# Nanobody variants against Acinetobacter PhoH

The target is the phosphate starvation-inducible protein PhoH from Acinetobacter.

Target sequence, possibly a single domain: MTAAIRRTVAFPGISVERLKSMLGAYNGHLKQIEQRLDVNISHRGDSFYIDGELEAVERAEGLLQRLRMQKPNSLNKSVPIRLRFI

Starting nanobody, numbered sequentially along the chain: EVQLAESGGGLVEPGGSLRLSCAASGRVDSSTELGWGRQAPGKQRELVATIASDGDANYVDSVKGRFTISRDNAKNTVYLQMNSLKPEDTAVYYCNAYDTSEDPDAPPSWGQGTQVTVSS

Modelled complex:
Amino acid sequence: MTAAIRRTVAFPGISVERLKSMLGAYNGHLKQIEQRLDVNISHRGDSFYIDGELEAVERAEGLLQRLRMQKPNSLNKSVPIRLRFI
Amino acid sequence: EVQLAESGGGLVEPGGSLRLSCAASGRVDSSTELGWGRQAPGKQRELVATIASDGDANYVDSVKGRFTISRDNAKNTVYLQMNSLKPEDTAVYYCNAYDTSEDPDAPPSWGQGTQVTVSS
């Protein structure tokens, strides 16, 4: 199987407001991703560092990129991914 | 499984326009979100635009007002209309499909990419 790795995901130019929306209250979105995918996520500025097995890290990266794309106030709409109402 | 085939890339002058197309086949239905990402030389791949089956679209700020994503559900095809192109839009553009209806942790699918170069 794959060994543990670290992947860096950067969002250059992201606004502070968008970044806070991605993190959720008390970093709730990141904590949920960590729990579900068994990864560790840290962030510094506009960069995120994901540690875990390759497959899990790739899934976490995908969720982070989609979280960045979601509108901050899209509540109770159709949920194409499970993180929409964390 | 979803197979993705991009087309429409090319060389264009700054301020010009291009329209990218991506044919999606395999398991594509109303739970599948389609999109586009891009990877510039020496940089990581980033999502640029996404569109749900009901037409709900999202964009990164750097392309809002210039790029328009659309999809034709009958043809399982997603388009990216890129207007007012800038040199910083130069990248390989990848089609994207994402569907967590059967596996909530499913990774996205990516195509092979199509080169867009904005240069005078």

Every structure and binding outcome here is predicted, and none is measured.

## Asn58Tyr

This CDR2 swap ranks lower than the starting design, which remains the incumbent. Neither binder has a reliable placement on the target, so contacts cannot explain the difference.

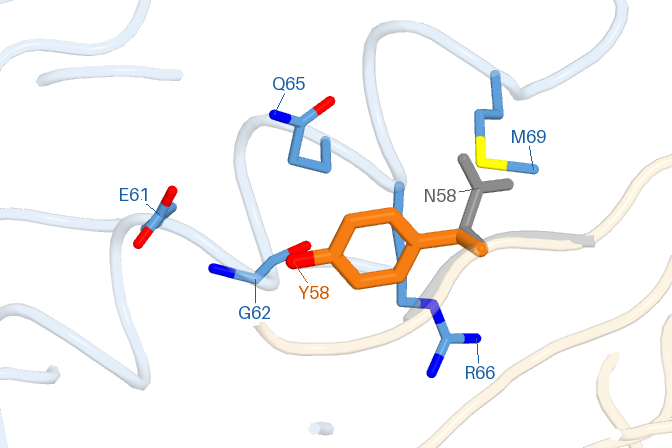
Asn58Tyr, with the old binder laid onto the new pose: old side chain gray, new one orange, and target Gln65, Arg66 and Met69 blue. Dashes in these pictures mark polar contacts in a single prediction; the description keeps to bonds found in a majority of the models.

## Ala57Tyr + Asp105Ser

The pair comes out ahead in the prediction and becomes the incumbent. The binder now takes a defined position. In CDR2, Tyr57 lies against target Lys71 and hydrogen-bonds to it through the backbone. In CDR3, Ser105 touches target Leu63 and hydrogen-bonds to target Arg59 through both backbone and side chain. Both new residues make contacts, so neither can take sole credit.

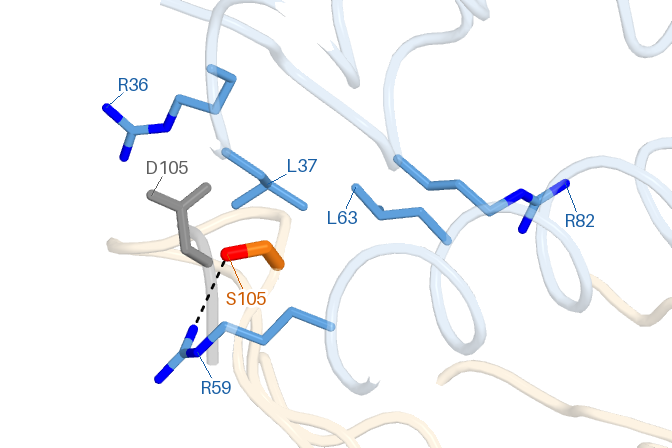
Asp105Ser with target Leu37, Arg59 and Leu63.

## Thr50Met

This variant ranks about level with the incumbent and is not kept. Threonine and methionine at this CDR2 position both rest against target Met69, and the longer, more hydrophobic side chain finds no new partner.

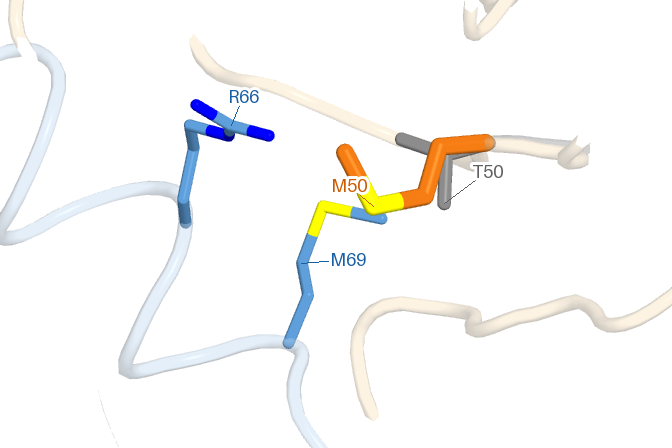
Thr50Met with target Arg66 and Met69.

## Asn58Val + Pro104Val

Together these swaps come out far behind in the prediction. In the incumbent, Asn58 sits against target Met69 and Lys71 and hydrogen-bonds to the Lys71 backbone. CDR3 Pro104 meets target Arg84 and Phe85, while its backbone bonds to target Arg66. The variant cannot be placed reliably. Valine offers neither asparagine's amide nor proline's rigid ring, and either loss could be responsible.

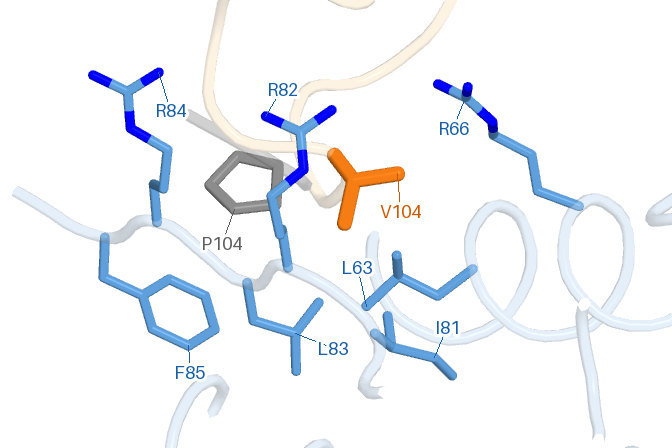
Pro104Val with target Arg66, Arg84 and Phe85.

## Asn58Trp

Tryptophan at 58 ranks far lower. The asparagine's contacts with target Met69 and Lys71 give way to a complex with no dependable arrangement. A bulky indole probably fits poorly where a small polar side chain approaches the target's backbone.

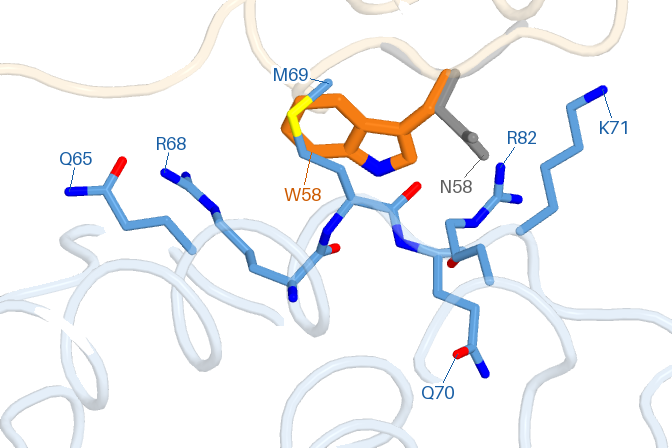
Asn58Trp laid onto the earlier design's pose, with target Met69, Gln70 and Lys71.

## Tyr98Asp + Ser105Glu

The prediction puts this CDR3 pair far behind. Before the swaps, Tyr98 leans on target Arg66 and Ser105 engages target Arg59 and Leu63; afterwards the binder has no settled position. Acids might seem natural partners for these arginines, but a carboxylate is costly to bury without a well-aligned salt bridge. The effects of the two swaps cannot be separated here.

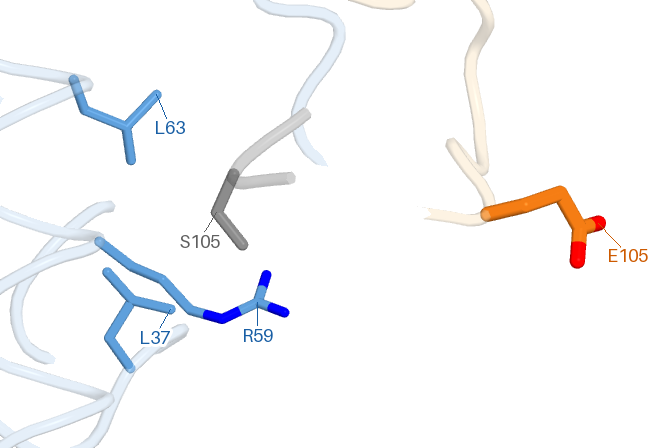
Ser105Glu laid onto the earlier design's pose, with target Leu37, Arg59 and Leu63.

## Ser105Gln

This single swap ranks far lower. Serine bonds to target Arg59 while fitting against target Leu63, whereas glutamine yields no convincing complex. Since glutamine is also neutral and can hydrogen-bond, size is the likely problem. That reading fits the uncertain placement of the designs carrying aspartate or glutamate here.

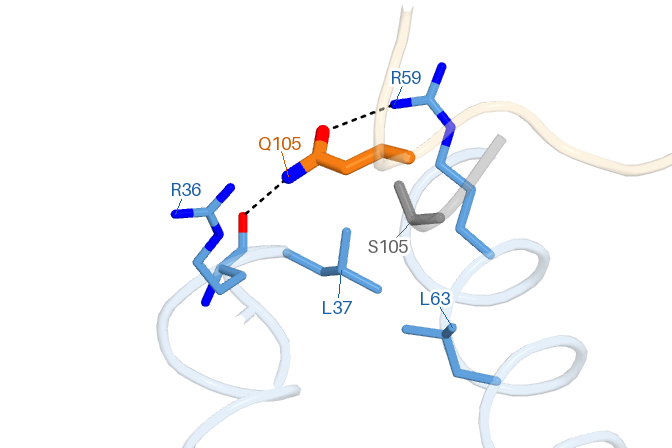
Ser105Gln with target Leu37, Arg59 and Leu63.

## Glu33Tyr

Tyrosine at this CDR1 position comes out behind in the prediction. Glu33 only grazes target Arg66, while Tyr33 reaches target Pro80 and hydrogen-bonds to the backbone of target Lys77. However, the binder shifts, and its Tyr57 no longer lies against target Lys71. The new contacts apparently do not repay that rearrangement.

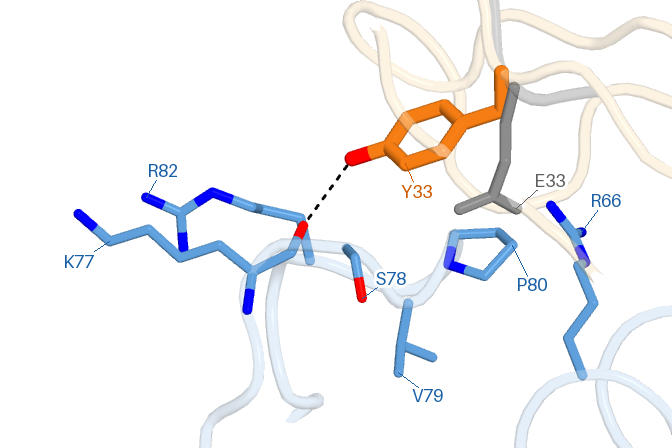
Glu33Tyr with target Arg66, Lys77 and Pro80.

## Thr50His

The result is roughly a tie, and the incumbent keeps Thr50. Histidine preserves the contact with target Met69. Elsewhere, binder Asn58 moves its hydrogen bond from the backbone of target Lys71 to that of Met69. Binder Tyr57 loses its packing with target Lys71, and binder Asp103 its salt bridge with target Arg59. The contacts do not explain why these losses cost so little.

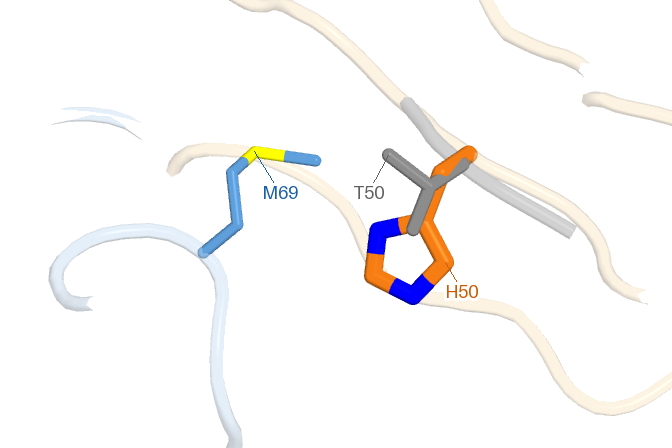
Thr50His with target Met69.

## Asn58Met

Methionine at 58 falls far behind in the prediction. Where asparagine touches target Met69 and Lys71, the variant gives no trustworthy placement. A flexible hydrophobic chain thus does no better than tryptophan, suggesting that this site favors asparagine's compact, polar amide.

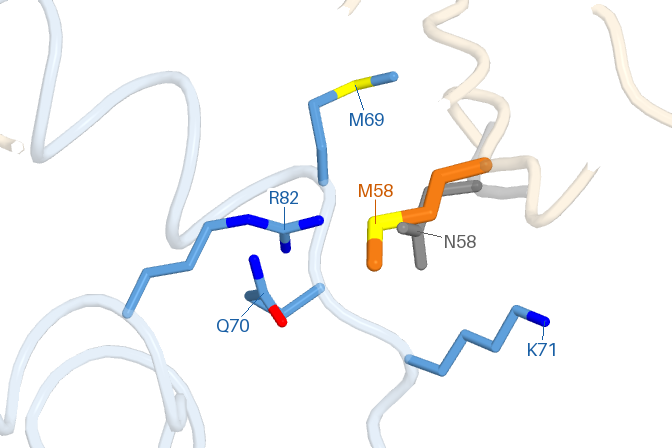
Asn58Met with target Met69, Gln70 and Lys71.

## Pro107Asp

This CDR3 variant ranks lower. Proline just brushes target Arg59, while aspartate lands near the like charge of target Glu55, and the binder shifts. Binder Gln44, Asn96 and Ala106 gain hydrogen bonds to target Thr8, Arg66 and Arg59, respectively. Arg59, though, loses its salt bridge with binder Asp103 and a hydrogen bond with binder Ser105. Repulsion and these losses plausibly outweigh the gains.

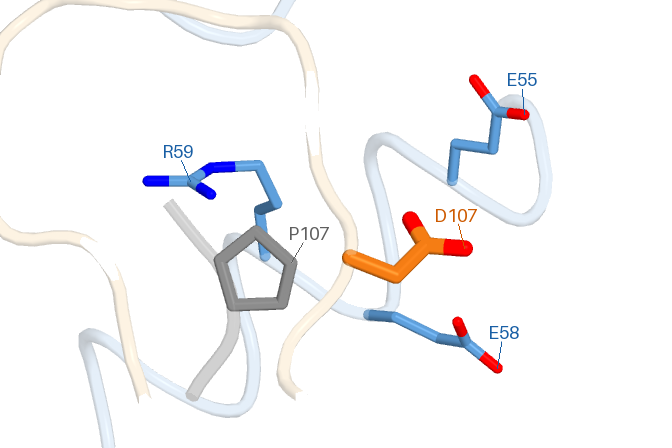
Pro107Asp with target Glu55, Glu58 and Arg59.

## Tyr98Lys

Lysine at 98 ranks higher and joins Tyr57 and Ser105 in the incumbent. Like tyrosine, it lies against target Arg66, although it brings a like charge, so this contact alone does not explain the gain. With lysine present, binder Glu33 forms a salt bridge with Arg66, which it previously only grazed. The slimmer side chain may leave room for that pairing.

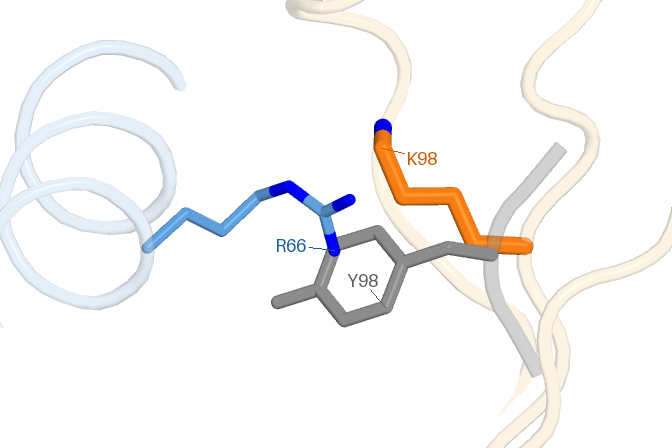
Tyr98Lys with target Arg66.

## Tyr59Ala

This CDR2 swap comes out behind the new incumbent in the prediction. Both side chains make only glancing contact with target Met69, but with alanine, binder Tyr57 loses its packing against target Lys71. Tyr59 may help by supporting the shape of CDR2, though Thr50His loses the same packing without penalty.

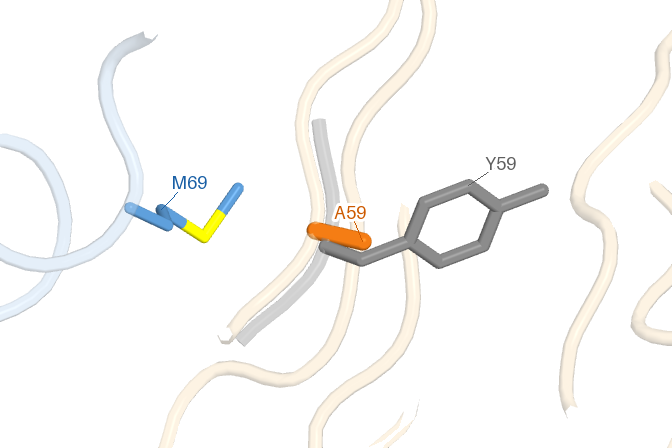
Tyr59Ala with target Met69.

## Glu33Gln + Ala106Ile

The double variant ranks far lower, and its position on the target becomes uncertain. Glutamine removes the charge behind the salt bridge from Glu33 to target Arg66. Isoleucine adds branched bulk to CDR3, where Ala106 scarcely reaches target Arg59. Either change, or both, could account for the drop.

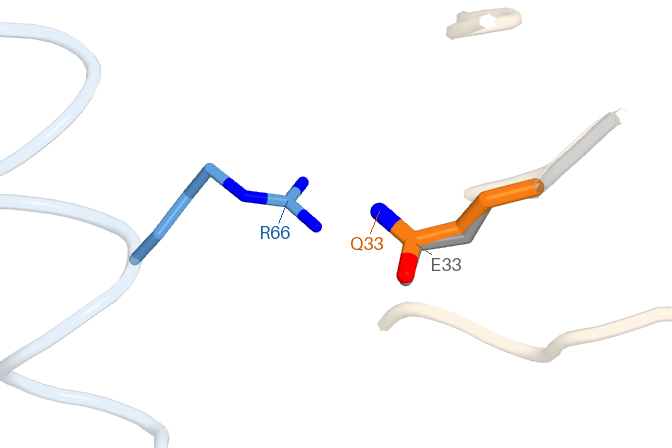
Glu33Gln laid onto the earlier design's pose, with target Arg66.

## Lys98Trp

With tryptophan at 98, the design comes out far behind in the prediction. The indole still lies against target Arg66, so the contacts offer no clear cause. Lysine outranks both tyrosine and tryptophan, which suggests that a slender, flexible chain suits this spot better than a ring.

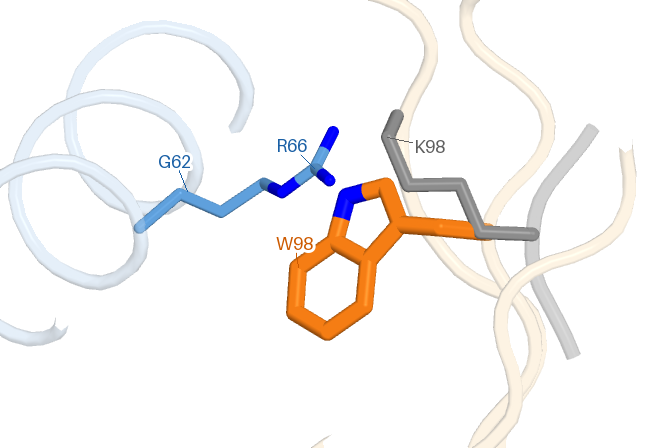
Lys98Trp with target Gly62 and Arg66.

## Pro107Leu

Leucine at 107 comes out ahead in the prediction and is carried forward. Proline makes only slight contact with target Arg59, whereas leucine settles against both target Glu58 and Arg59. It probably covers the aliphatic parts of these helix residues without the repulsion that aspartate meets.

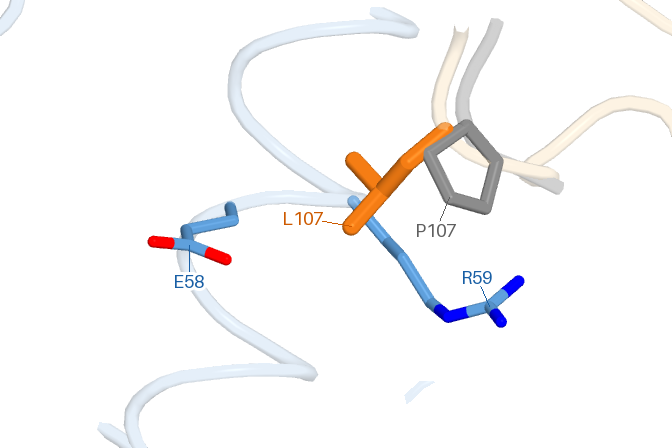
Pro107Leu with target Glu58 and Arg59.

## Ala57Tyr + Tyr98Lys + Asp105Ser + Pro107Leu

These four swaps make up the best design overall. It ranks far higher than the start, and its interface is predicted with moderate confidence.

Final sequence: EVQLAESGGGLVEPGGSLRLSCAASGRVDSSTELGWGRQAPGKQRELVATIASDGDYNYVDSVKGRFTISRDNAKNTVYLQMNSLKPEDTAVYYCNAKDTSEDPSALPSWGQGTQVTVSS

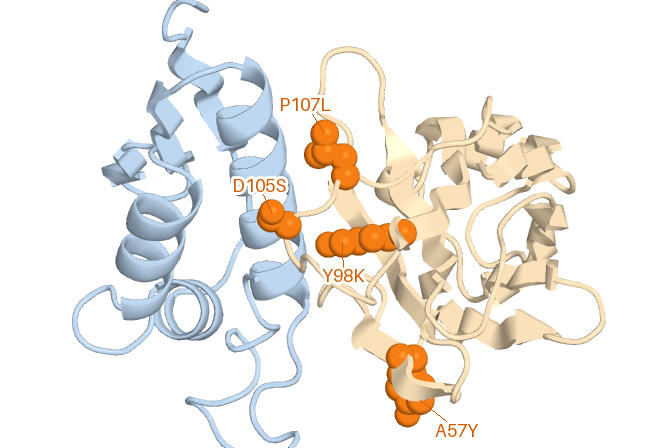
The whole final complex, with the target pale blue, the binder pale orange and side chains that differ from the start as orange spheres.

The predictions favor a binder that meets this target's basic residues with well-placed acids. Binder Glu33 pairs with target Arg66, Asp56 with Lys71 and Asp103 with Arg59. The binder's framework also takes part, though no swap tests it: Glu46 and Asp61 pair with target Arg68 and Arg18, and Leu47 covers target Gln65, Arg66 and Met69.

In CDR3, the preferred side chains are a flexible lysine at 98, a small hydrogen-bonding serine at 105 and a hydrophobic leucine at 107, with Pro104 retained against target Arg84 and Phe85. In CDR2, the favored design has Tyr57 against target Lys71, a compact Asn58 against target Met69 and Lys71, and Tyr59 alongside. Position 50 is tolerant, accepting threonine, methionine or histidine.

The predictions disfavor aromatic or hydrophobic replacements at binder position 58, longer side chains at 105, tryptophan at 98, tyrosine at 33 and alanine at 59. Despite the target's many arginines, they also disfavor an acid at 107, where target Glu55 lies close.